Q: What is the target, and where does the design begin?

A: The target is lipoxygenase homology domain-containing protein 1-like from Physella acuta, possibly a single domain of it. The binder is a helical miniprotein of 83 residues. All structures and binding effects here are computed rather than measured, and may be mistaken.

Q: These are the sequences.

Target: MMMTTAFLSFLCMVTFIQPGIATNSSSQQDIDYTITIKTGDRRNSGTDATVFITLFGSRGSSNKLNLPNQVHNTFERGDTDTFTVHVKNVGRIQSIEIGHNNAGYKPGWFLDYVEITQKVAAVSDTDIRNGTTDYRFELYNWICCHSLIRTIHVKWVDVHLD

Starting binder: QELISIEEVAPYFGGQDDPKDRRSLELLVKAANELKHEFDMDEDAMSVMSDFFEERDKKKGLSDEEVYELAISMIKKYKAKLQ

Co-folded model of the target and the binder:
Amino acid sequence: MMMTTAFLSFLCMVTFIQPGIATNSSSQQDIDYTITIKTGDRRNSGTDATVFITLFGSRGSSNKLNLPNQVHNTFERGDTDTFTVHVKNVGRIQSIEIGHNNAGYKPGWFLDYVEITQKVAAVSDTDIRNGTTDYRFELYNWICCHSLIRTIHVKWVDVHLD
Amino acid sequence: QELISIEEVAPYFGGQDDPKDRRSLELLVKAANELKHEFDMDEDAMSVMSDFFEERDKKKGLSDEEVYELAISMIKKYKAKLQ
């Protein structure tokens, strides 16, 4: 007398809930940047072309930002122009791309420097706190002709904790 | 042989809208051709032009000969820098 027990295949479903790669909007939340741009005080230094900037930081990059849409009579010889933009928190800024579309008459542009005040304290690449961070980017050269976009690495960073 | 013409450089340097600037630009182009300096429209050309006009403006009342000698001087400076 033999009893054979057939064991039915037991399907064990284990559901793993994994945190996705950050859908956390707080790390990508828009913040204010004040961008100050000095056009050189020299002959034909100004431009009527559309000027644009992209921010590259430890947490990623911004979209390309067109600057003339916010200010009249911008980028004249010797001018200091200031723009406020509200874009993603790129973390600690490491470099910018800045350039123009070469439109109009005498479109060459002499850029002295860019200063950025970021409305967070970027203490390090991974340590972002309440406060502000000031950045300096220097060129002191033409953006012209066949080279219409320049990558500029940060000159200095100054962090201000609240 | 002419390496560069005034009409190729004038749109970048403002020579079309001021007769004194156009004349000075003509003298610069003449100097570049004499020195066999090829202007490519780049940052170096913009720097040469900007420095030339800045120096001209510092020394008000220059004759055409003095402007031409200034142009020769500026082009020689930039040729040496590129080597």

How do they fit together?

A: Mostly through the binder's third helix. Its M46 rests against the target's W142, C144 and C145, while its S50, D51, F53 and E54 meet a group of target arginines: R42, R43 and R77. From the first helix, Y12 touches target C144. Each variant is compared with the parent, the best design so far.

Q: Binder E43 lies against target W142 and forms a salt bridge with R150, while binder S47 only grazes N141 and W142. What do E43G and S47N do?

A: The modelled interaction gets stronger, and this becomes the parent. G43 makes no lasting contact, but N47 hydrogen-bonds to N141 and W142, and binder D42 now engages the target backbone at C145 and H146. Asparagine's longer reach may help, though neither replacement is tested alone.

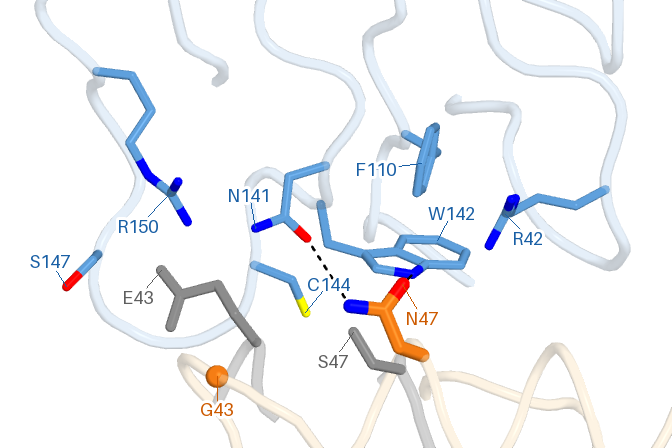
S47N and E43G near target N141, W142 and R150, with old side chains in gray, new ones in orange and target residues in blue. The close-ups each come from a single predicted structure, whose polar contacts are dashed; the description keeps to bonds found in a majority of the models.

Q: Binder P11 shares a backbone hydrogen bond with target K106, D21 pairs with R43, and M46 sits on W142, C144 and C145. What about P11I, D21E and M46Q?

A: Predicted binding is far weaker, and no reliable pose emerges. A polar glutamine may suit that aromatic and sulfur-rich patch poorly, but any of these replacements could be responsible.

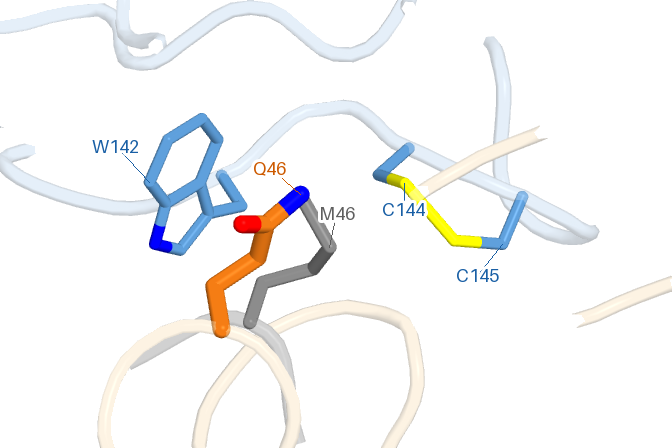
M46Q beside target W142, C144 and C145.

Q: Binder D42 hydrogen-bonds to the target backbone from C145 to S147. S50 touches R43 and W142, and E54 holds R43 and R77. How do D42N, S50G and E54M fare?

A: They badly underperform in silico, leaving the binder's placement uncertain. The variant removes negative charges and a hydroxyl and adds a helix-loosening glycine, so the cause cannot be singled out.

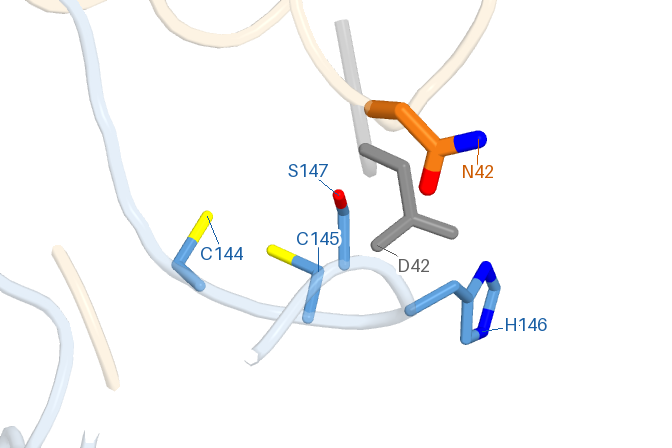
D42N beside target C145, H146 and S147.

Q: What happens with M46Y alone, where the binder's methionine covers target W142, C144 and C145?

A: It is predicted to diminish binding sharply. There is no dependable structure to inspect, but a rigid ring probably cannot follow this surface as methionine does.

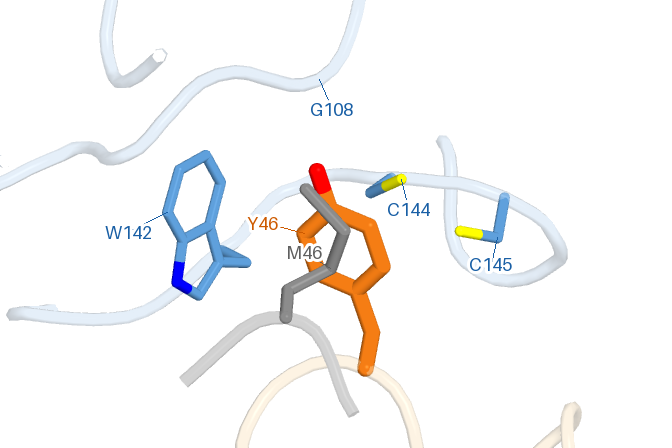
M46Y with target G108, W142, C144 and C145.

Q: Binder F53 leans on target R43. What does F53W do?

A: Predicted affinity is lower. Tryptophan still lies against R43, but binder S50 loses its hydrogen bond to that residue's backbone and D51 its salt bridge to R42. The bigger ring may displace the helix from its partners.

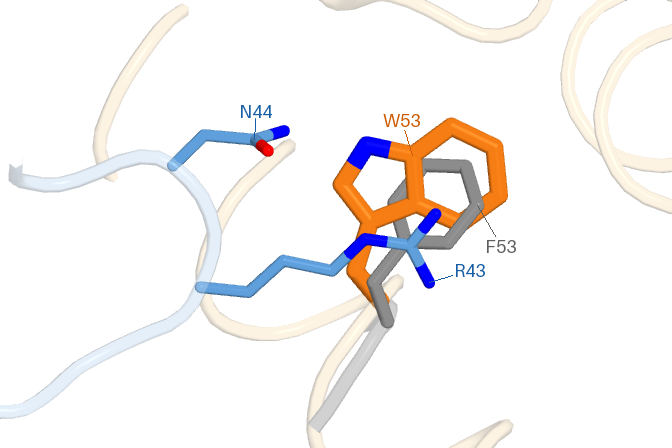
F53W next to target R43 and N44.

Q: And F53L with E54D? Both binder residues rest on target R43, and E54 also bonds to its backbone and pairs with R77.

A: Predicted binding is about the same, so the parent stays. L53 keeps its contact with R43 and adds a backbone hydrogen bond. The shorter D54 pairs with R43 instead of R77, while binder D21 loses R43. Gains and losses may cancel.

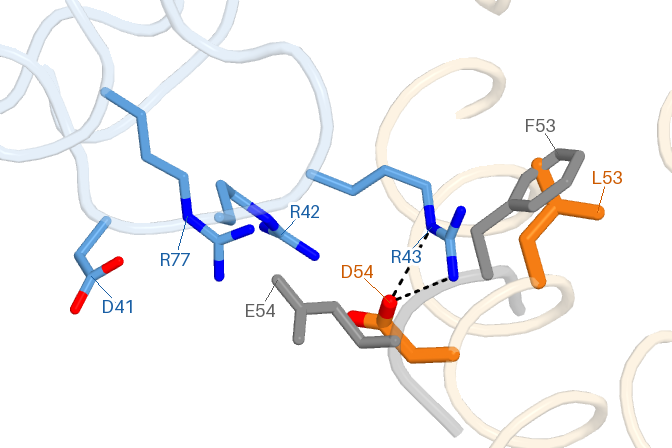
F53L and E54D among target R42, R43 and R77.

Q: How does M46F fare on the target patch of W142, C144 and C145 that the binder's methionine occupies?

A: The modelled interaction gets much weaker, with no convincing arrangement of the chains. Phenylalanine lacks tyrosine's hydroxyl yet also fares poorly, which suggests the ring itself is the obstacle.

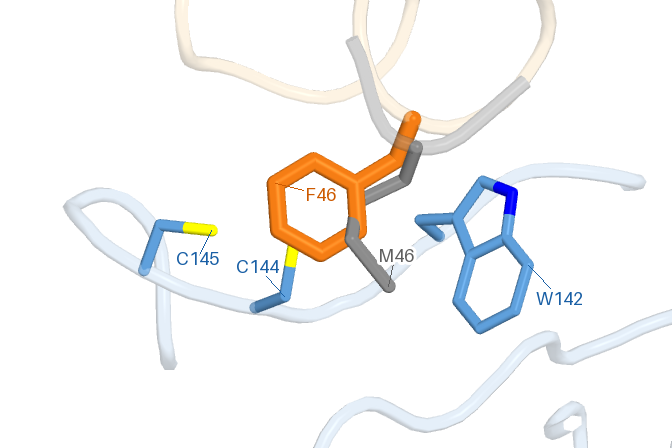
M46F against target W142, C144 and C145.

Q: F53D puts an acid where the binder's ring lies on target R43. What follows?

A: Predicted affinity is far lower, and the pose becomes unreliable. Although aspartate can pair with arginine, this position seems to need a nonpolar surface against R43, and a short charged group offers little.

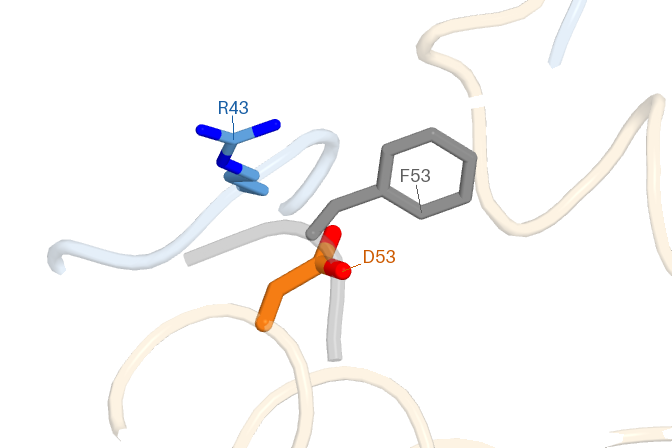
F53D beside target R43.

Q: Binder N47 hydrogen-bonds to target N141 and W142, E54 engages R43 and R77, and L82 has no regular partner. What about N47S, E54D and L82Q?

A: This variant underperforms in silico. S47 keeps the bond to W142 but misses N141, D54 only brushes R43, and Q82 stays out of contact. Binder D42 also loses several interactions at C145 and H146. Shorter reach is a plausible cause, though the effects are not separated.

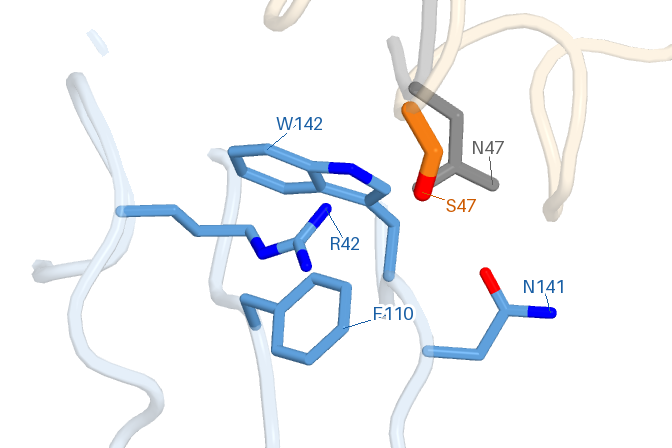
N47S near target N141 and W142.

Q: What does P11Q do, given the backbone hydrogen bond between binder P11 and target K106?

A: Predicted affinity is essentially unchanged, and the parent remains. Q11 just skims K106 and P107. Binder E2, I4 and E8 pick up contacts at C145 and H146, while D42 and S50 give some up. Proline appears dispensable here.

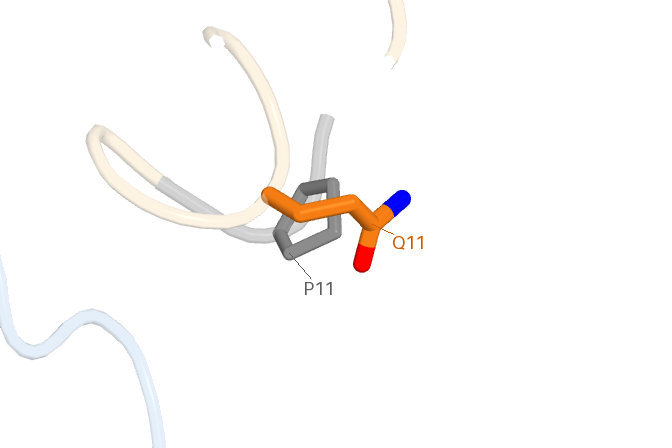
P11Q, with no target residue near enough to be drawn.

Q: With F53M, methionine replaces the binder ring resting on target R43. How does it compare?

A: It is predicted to boost binding and is carried forward. M53 still lies on R43, and binder E54 loses its bond to that residue's backbone, so the contacts do not explain the gain. A flexible nonpolar chain may simply fit along the arginine more easily.

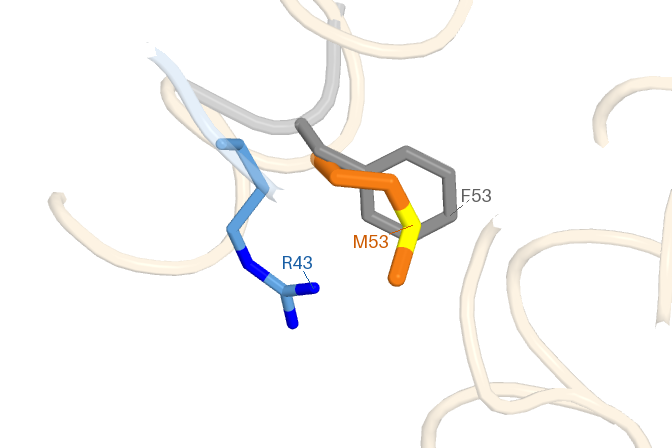
F53M alongside target R43.

Q: Binder Y12 now hydrogen-bonds to target N102 and touches P107, C144 and C145. D42 grips the loop from C145 to S147. What comes of Y12F with D42L?

A: Predicted binding is much weaker, with no trustworthy pose. Both replacements remove hydrogen-bonding groups, and either loss could matter.

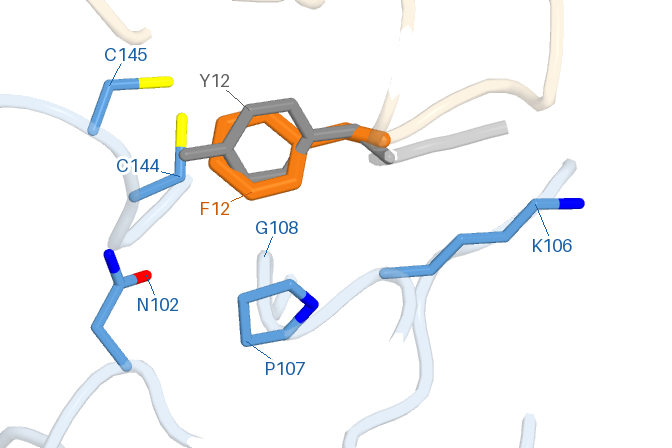
Y12F near target N102, P107, C144 and C145.

Q: What about Y12W with D42E, at the same binder positions facing target N102 and the loop around C145?

A: The pair is predicted to diminish binding greatly, and the model cannot place the binder with confidence. Both side chains grow, so crowding is possible, but this variant cannot show which matters.

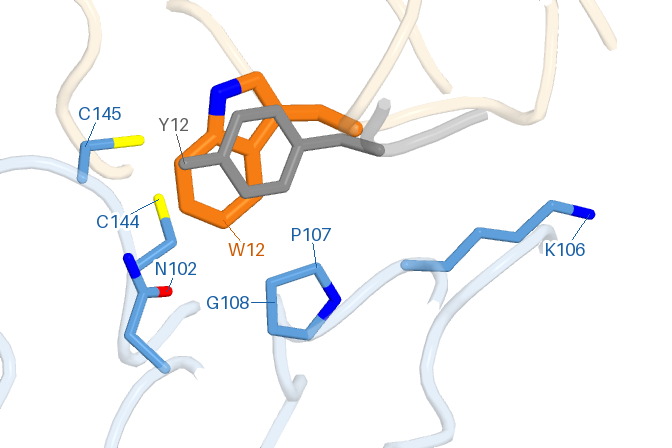
Y12W near target N102, P107, C144 and C145.

Q: Binder P19 and K36 have no lasting target contact, while D42 bonds to the backbone of C145, H146 and S147. How do P19D, K36N and D42E do?

A: Together they outperform the parent in silico and take its place. D19 and N36 remain off the interface. E42 rests on C145 and H146 and hydrogen-bonds to H146. Binder V9 gains contact with C145, and Y12 trades its bond to N102 for a backbone bond to G108. The credit cannot be divided, but glutamate appears tolerated, which points to Y12W as the likelier problem in the previous variant.

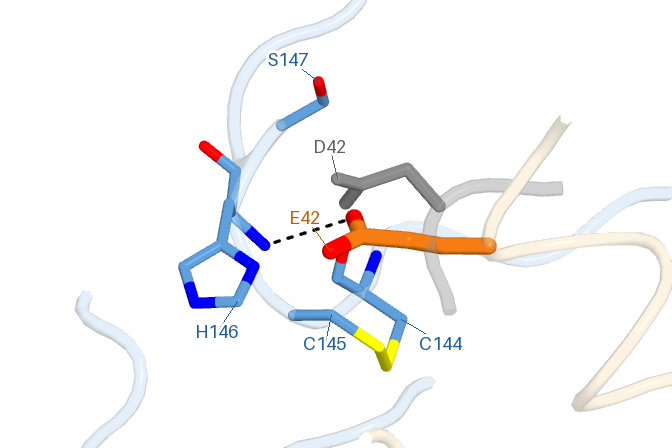
D42E beside target C145, H146 and S147.

Q: Binder M41, in a loop, no longer has a steady hold on target C145. What does M41E do?

A: The modelled interaction gets stronger, making this the parent. E41 has no regular partner either, though binder S50 regains a contact with W142 that the previous parent had lost. The contacts offer little explanation; a charged residue may suit an exposed loop better.

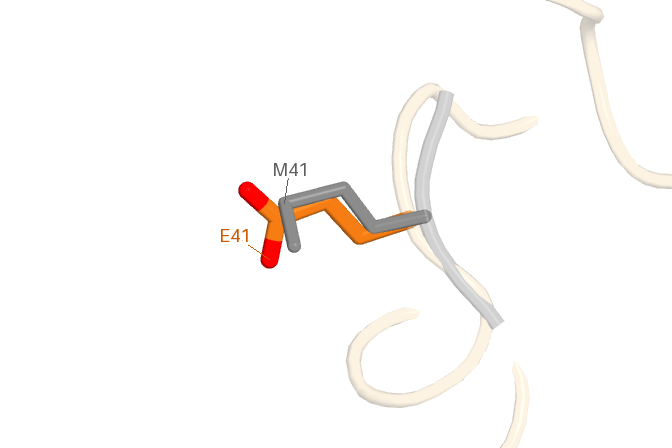
M41E, with no target residue close enough to appear.

Q: Binder D57 forms a salt bridge with target R43. What about D57K?

A: Predicted affinity is lower, so D57 stays. K57 hardly reaches R43 and binder S50 slips off W142, although Y12, F13 and M53 gain contacts. Exchanging attraction to the arginine for a like charge is the probable cost.

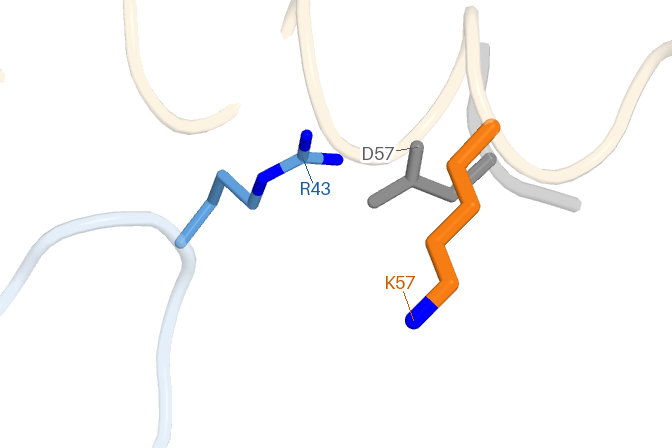
D57K near target R43.

Q: Which design comes out best overall?

A: The one carrying P19D, K36N, M41E, D42E, E43G, S47N and F53M. Its predicted binding is far stronger than the starting design's, and its interface is modelled with confidence.

Final binder: QELISIEEVAPYFGGQDDDKDRRSLELLVKAANELNHEFDEEGDAMNVMSDFMEERDKKKGLSDEEVYELAISMIKKYKAKLQ

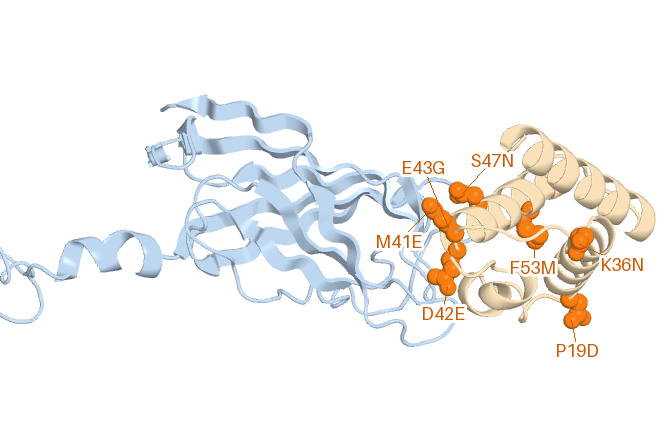
The final complex, with the target in pale blue, the binder in pale orange and side chains that differ from the start as orange spheres.

Q: What does this target want from a binder?

A: The predictions favor flexible nonpolar side chains at two binder positions: methionine at 46, on target W142, C144 and C145, and methionine at 53, along R43. They disfavor aromatic rings at 46, and tryptophan or especially aspartate at 53.

Around these, the favored design supplies polar partners. Binder D21, D51, E54 and D57 pair with the target's R42, R43 and R77, and reversing the charge at 57 weakens predicted binding. N47 and S50 hydrogen-bond in the area of R42 and W142, an acid at 42 meets the H146 loop, and Y12 fits among N102, G108 and C144 to H146. Variants that lose these features fare worse, though always with other replacements present.

Binder F13 on target N44 and W142, and residues 15 to 17 on Y105, complete the modelled interface but are untested. Position 11 tolerates glutamine, and the predictions prefer glutamate to methionine at 41, where neither keeps a steady target contact in the later designs.